# Changing a nanobody against a DUF4314 protein

The target is a DUF4314 domain-containing protein from Lysinibacillus.

Target sequence: MSAFIQELVEGRKAIFVGGATVITRRGIDDPYSPIKEGTKGKVMHVDDIGTVHIFWENGLCLGAALEDNVEIYV

Starting nanobody, numbered sequentially along the chain: EVQLQASGGGLVQAGGSLRLSCAASRSNSRILFMGWYRQAPGKQRELVASIYSDGTTDYPDSVKGRFAISRDNAENTVYLQMNSLKPEDTAVYYCNTWVDRGQDFWGQGTQVTVSS

Structure prediction before any mutation:
Amino acid sequence: MSAFIQELVEGRKAIFVGGATVITRRGIDDPYSPIKEGTKGKVMHVDDIGTVHIFWENGLCLGAALEDNVEIYV
Amino acid sequence: EVQLQASGGGLVQAGGSLRLSCAASRSNSRILFMGWYRQAPGKQRELVASIYSDGTTDYPDSVKGRFAISRDNAENTVYLQMNSLKPEDTAVYYCNTWVDRGQDFWGQGTQVTVSS
């Protein structure tokens, strides 16, 4: 993993702390478990490749990769 | 509105155990998440145990293997079993619930103090 990607992952770990509320304003396209726009979620943790593991308010657990639309909701 | 009642804190020596409990009032809101957070003086509040409506649990590395969250199926009560306690676990512990309209509700804190 490049140093640039490692910095991005560390930044995500600092922003998406466990228990934070997040939203996807554009949704997350997933062929099996799409998350529609405007859905809120609760951050579980961020893994070492930068995926934010989220429990979404629709009952699904789906990670948001570096390229996926997710931001802190407050 | 969900009201949360936390209890079980206290003073314990390092290596010891405590069991916290948190009872949630009945509500029309669907509970999606219940969790335990802690906050030490001068530090940010951190999530240390969570249980979701599907039964999934999660823990940060700092407590994994030492803390266990469980839920009473009938009573909207969660428990936090804290084992192998360390002085750095000293904090005020809060329980929290997150409900279907995106609202968080918080209990009053219970102090946990771990002496060396």

All structures here are modeled, and every verdict on binding is a prediction drawn from them, not a measurement.

## Y52P and D58E

The first variant makes two CDR2 changes, Y52P and D58E, and is expected to be a weaker binder than the start. Proline removes an aromatic ring and restricts the backbone, while glutamate lengthens an acidic side chain. Neither nanobody can be placed reliably on the target, so contacts cannot explain the difference. The start remains the working design.

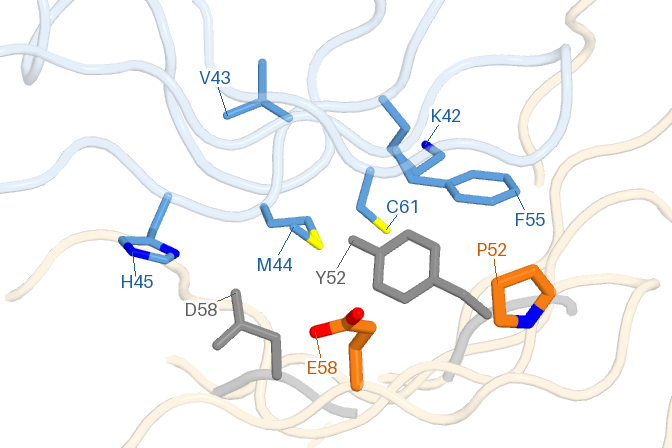
Y52P and D58E near target K42, M44 and F55, with old side chains in gray, new ones in orange and target residues in blue. In every panel, a dashed line is a polar contact in that particular model; the description keeps to bonds found in a majority of the models.

## D58V and W98F

With D58V in CDR2 and W98F in CDR3, predicted binding is greatly improved. The nanobody now takes up a credible position on the target's strands. Its F98 lies against target K40, G41, K42 and E57, while V58 only grazes target M44.

Glycine leaves the backbone exposed, and lysine and glutamate have nonpolar stems, so this patch plausibly suits a flat ring smaller than tryptophan. Removing the charge at binder position 58 may also help, and the effects cannot be separated. Both changes enter the working design.

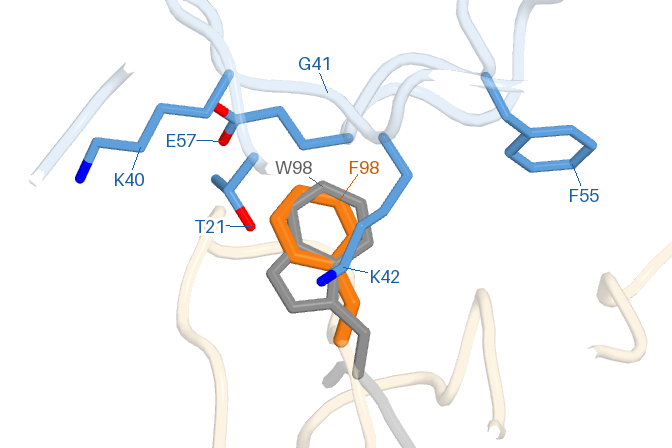
W98F beside target K40, G41, K42 and E57.

## S53N and R101M

Pairing S53N in CDR2 with R101M in CDR3 is predicted to impair binding. Binder N53 rests more fully on target F55 than serine does, and M101, like the arginine, has only marginal contact with target E57. A polar amide may be a poor partner for the ring, or the positive charge near E57 may be missed. Neither change is kept.

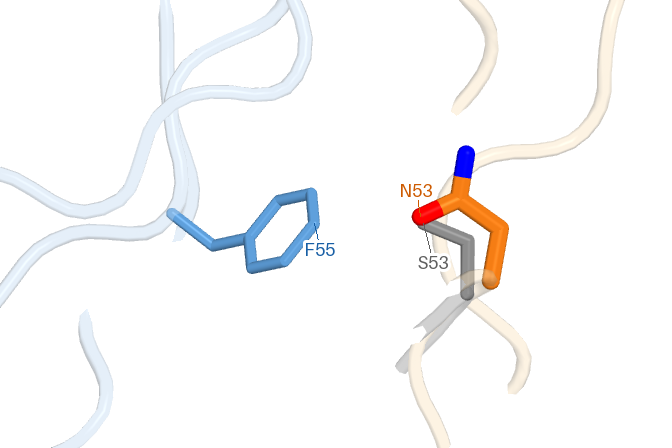
S53N next to target F55.

## D54N and N96D

The combination of D54N in CDR2 and N96D in CDR3 is predicted to stabilize the complex. At binder position 96, a hydrogen bond to target K42 becomes a salt bridge. Binder position 54 stays against target F55 but loses its charge.

Either could help, since an acid complements lysine and a neutral amide should be easier to shield from water beside a hydrophobic ring. Both are carried forward.

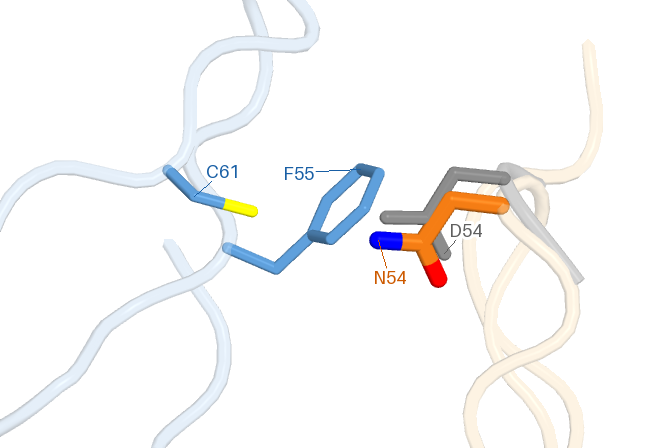
D54N with target F55 and C61.

## D96N and F98Y

A variant with D96N and F98Y, both in CDR3, is expected to be a much weaker binder. The salt bridge from position 96 to target K42 dwindles to a faint contact. Binder Y98 still covers target G41 and K42 but loses K40 and E57, perhaps because its hydroxyl forces the ring to shift.

Closer contact between binder V58 and target M44 apparently does not compensate. The working design keeps D96 and F98.

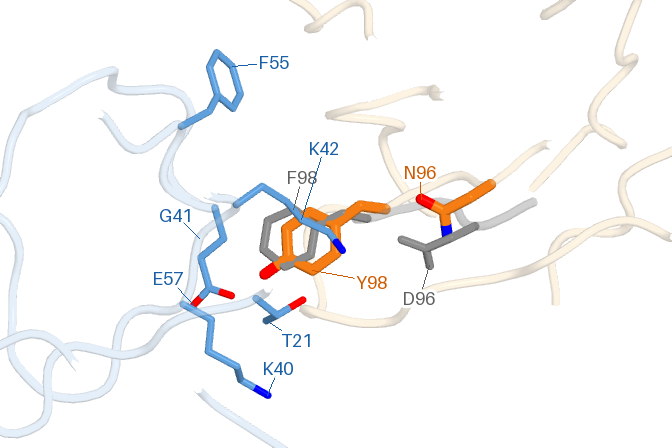
F98Y and D96N around target K40, G41, K42 and E57.

## L32Y and D104N

Predicted binding is sharply reduced by L32Y in CDR1 together with D104N in CDR3. Binder Y32 retains leucine's contacts with target F55 and E57, reaches G59 and hydrogen-bonds to the E57 backbone. The backbones of binder R101 and G102 also gain hydrogen bonds to E57, and V58 settles against target M44.

Binder N104 still hydrogen-bonds to target T21, but the salt bridge to target K42 becomes a hydrogen bond. That lost charge pairing may outweigh all the additions, though the bulkier tyrosine could carry its own cost. Both changes are dropped.

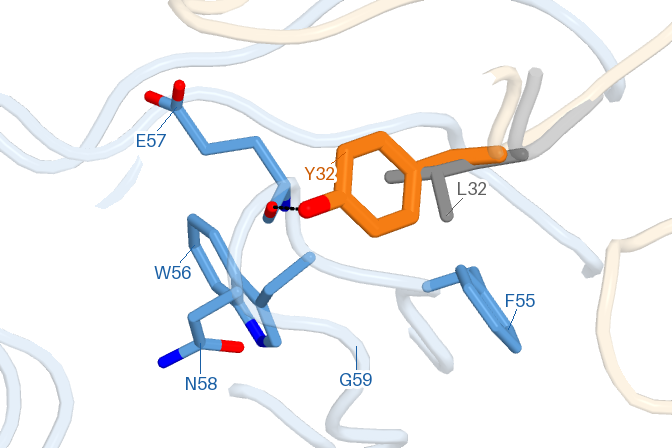
L32Y alongside target F55, E57 and G59.

## Y52F

On its own, Y52F in CDR2 is predicted to improve binding. Tyrosine sits against target M44 and F55 and hydrogen-bonds to the backbone of target V43. Phenylalanine gives up that bond, keeps the M44 and F55 contacts and adds packing against target K42.

The gain can be assigned to removing the hydroxyl. Its hydrogen bond may not repay the cost of leaving water, or it may hold the ring away from a snugger position. F52 joins the working design.

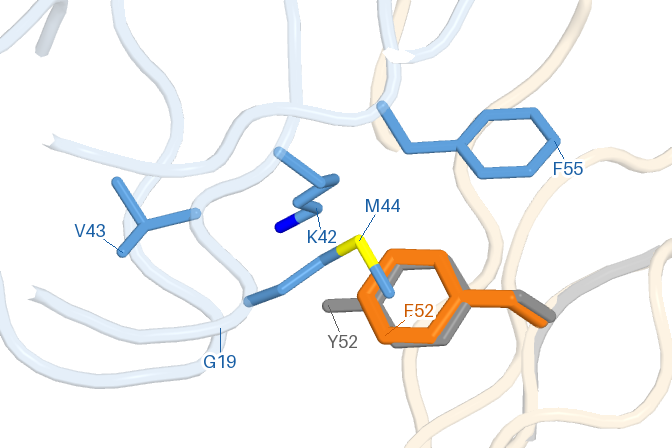
Y52F among target K42, V43, M44 and F55.

## N28D and S29F

The CDR1 changes N28D and S29F leave predicted binding essentially unchanged. Neither position makes lasting contact with the target before or after, so the new charge and ring appear to have no partner. The working design stays as it is.

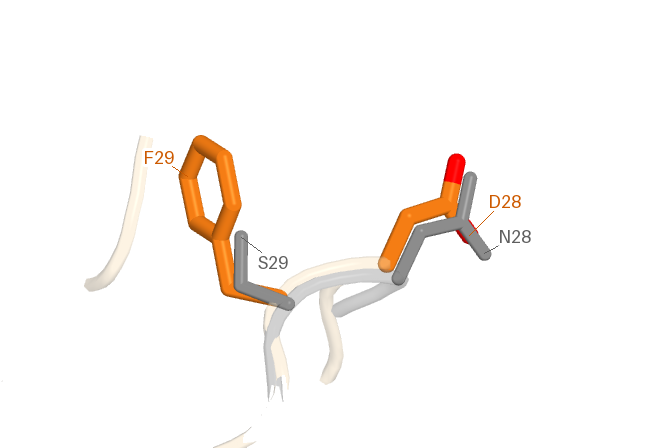
N28D and S29F, with no target residue close enough to show.

## N28D and T57I

Combining N28D with T57I in CDR2 is predicted to have little effect on binding. Binder position 28 again stays out of the interface, and neither threonine nor isoleucine at 57 engages the target consistently. Belonging to a loop that meets the target does not guarantee a side chain any contact. The pair is set aside.

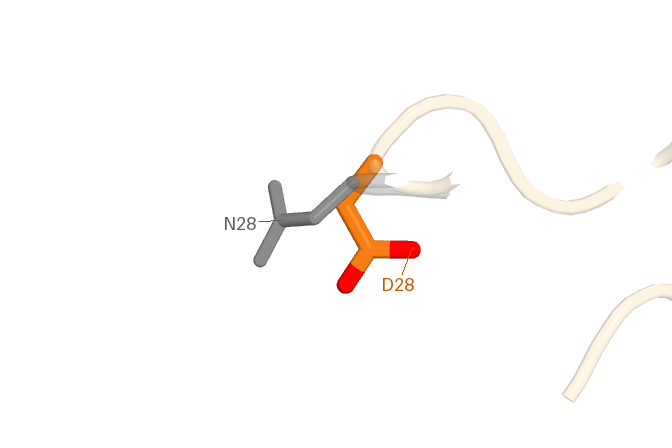
N28D, with no target residue near enough to be drawn.

## N28D and R101S

When N28D accompanies R101S in CDR3, predicted binding stays about the same. Binder D28 finds no stable partner, and S101 skims target E57 much as arginine does. Despite their opposite charges, R101 and E57 seem to gain little from each other. Neither change is adopted.

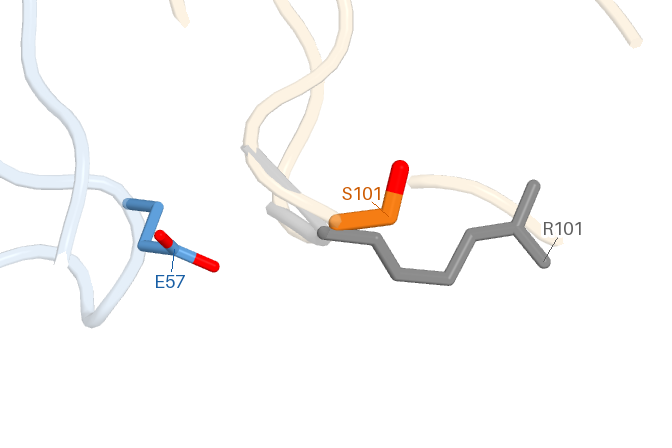
R101S near target E57.

## L32I and R101K

The conservative pair L32I and R101K is expected to bind about as well as the working design. In CDR1, I32 holds on to target F55 but loses leucine's contact with E57. In CDR3, K101 remains at the fringe of that same glutamate. An aliphatic side chain against F55 may be the main requirement at binder position 32. L32 and R101 stay.

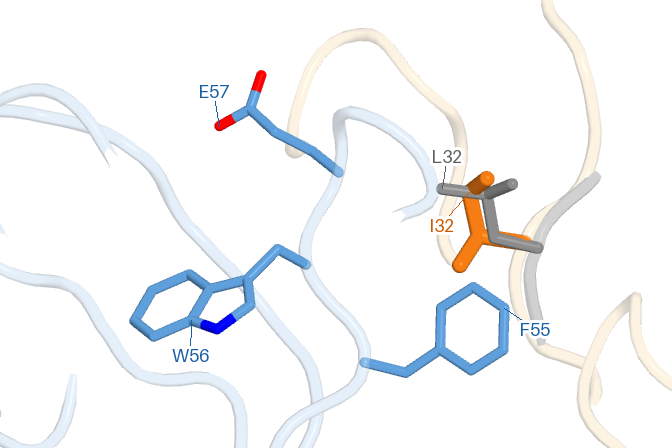
L32I with target F55, W56 and E57.

## R101S

With R101S alone, predicted binding is effectively unchanged. Both side chains only brush target E57, and this single change suggests that neither arginine's length nor its charge is needed. It also makes S53N the likelier cause of the earlier setback with R101M, although methionine need not behave like serine. The change is not kept.

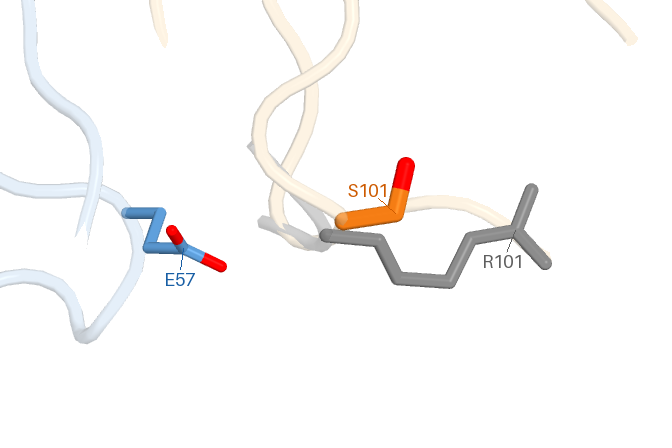
The single change R101S beside target E57.

## F52M and S53Y

Together, F52M and S53Y in CDR2 are predicted to destabilize the complex severely. In the working design, F52 lies against target K42, M44 and F55, while S53 lightly meets F55. The variant has no reliable placement, so its contacts are unknown.

Flexible methionine may fail to replace the flat ring, or tyrosine may crowd position 53, which would fit the earlier S53N result. Both changes are discarded.

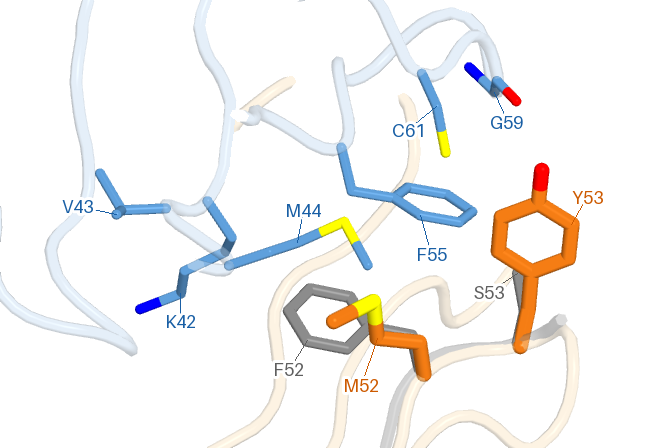
F52M and S53Y laid onto the working design's pose, near target K42, M44, F55 and C61.

## R101I and G102Y

Introducing R101I and G102Y into CDR3 is predicted to impair binding heavily. Beforehand, both positions make glancing contact with target E57, and G102 also with target K40. Afterward, the model finds no dependable binding arrangement.

Since position 101 tolerates serine and lysine, suspicion falls on G102Y: the loop may need glycine's small size or backbone freedom. Isoleucine is not tested alone, however. The working design retains R101 and G102.

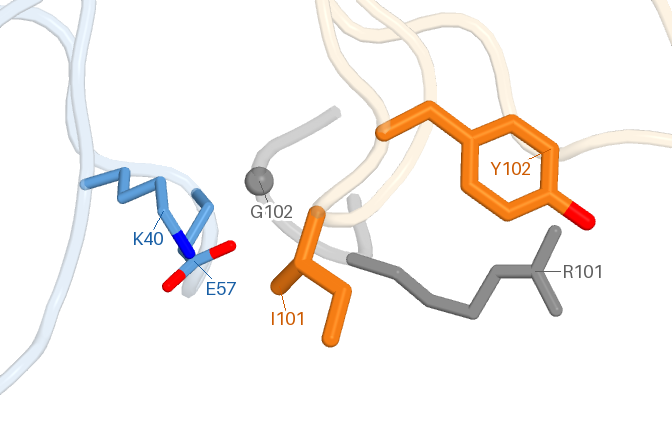
R101I and G102Y by target K40 and E57.

## F33Q and N54M

F33Q in CDR1 plus N54M in CDR2 is expected to give a far weaker binder. Binder Q33 keeps contact with target K42 but loses the ring's contact with G19, and binder D104 loses its hydrogen bond to target T21.

There are gains too. Binder M54 reaches target M44 as well as F55, V58 leans on M44, and Y37 and the G102 backbone hydrogen-bond to target K42 and E57, respectively. These scattered shifts suggest that the interface resettles less favorably, possibly for want of the ring at 33. Neither change is retained.

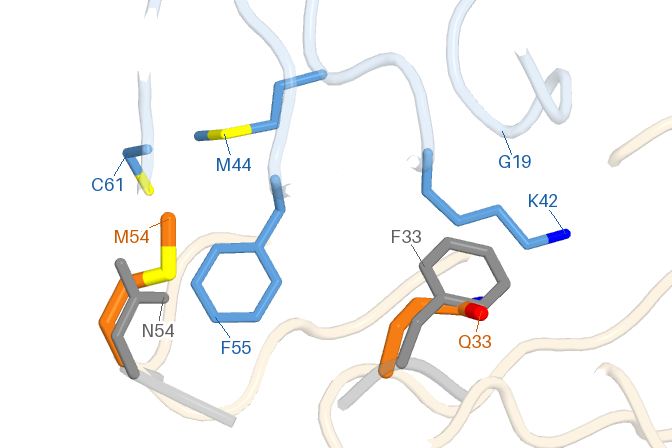
F33Q and N54M with target G19, K42, M44 and F55.

## L32D and D96E

Predicted binding falls steeply with L32D in CDR1 and D96E in CDR3. In the working design, L32 rests on target F55 and E57, and D96 forms a salt bridge with target K42. The variant cannot be positioned with confidence.

Aspartate at 32 would put a negative charge beside a hydrophobic ring and another acid, while glutamate at 96 may be too long for the salt bridge. Either could be responsible, and both are left out.

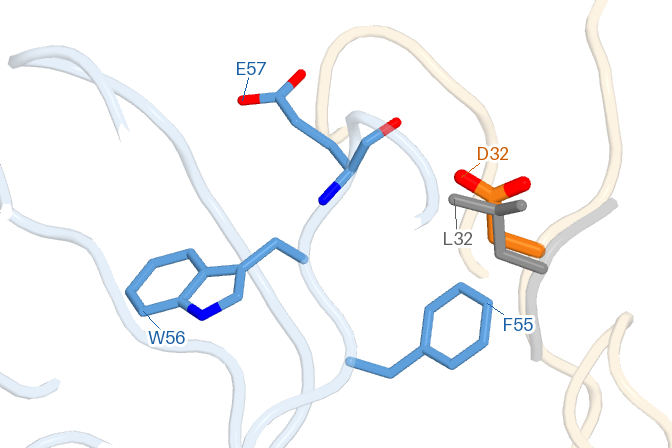
L32D facing target F55, W56 and E57.

## The final design

The best design overall carries Y52F, D54N, D58V, N96D and W98F. It is expected to be a much stronger binder than the start, though confidence in its modeled interface is only moderate.

Final sequence: EVQLQASGGGLVQAGGSLRLSCAASRSNSRILFMGWYRQAPGKQRELVASIFSNGTTVYPDSVKGRFAISRDNAENTVYLQMNSLKPEDTAVYYCDTFVDRGQDFWGQGTQVTVSS

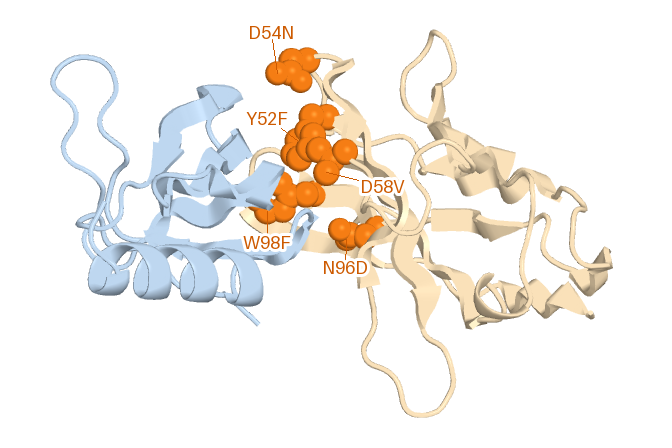
The whole final complex, with the target in pale blue, the binder in pale orange and side chains that differ from the start as orange spheres.

## What this target wants from a binder

The predictions favor surrounding target K42 with short acids and plain aromatic rings. Binder D96 and D104 pair with its charge, and D104 also hydrogen-bonds to target T21. Binder F33, F52 and F98 lie against the lysine and extend over neighboring residues. The preference for phenylalanine over tyrosine at 52 is the clearest, since the others rest on paired changes.

Around target F55, the models favor uncharged side chains: leucine or isoleucine at binder position 32, a small serine at 53 and asparagine at 54. Binder T56 against target M44, framework L47 against target G18 and a hydrogen bond from framework Y37 to the target G19 backbone complete the interface, though none of these is varied.

Binder positions 28, 29, 57 and 101 appear to offer little gain. The predictions argue against neutralizing the acids at 96 and 104, replacing the interface phenylalanines, putting an acid at 32, or adding bulk at 53 or 102, even when the variant picks up contacts elsewhere.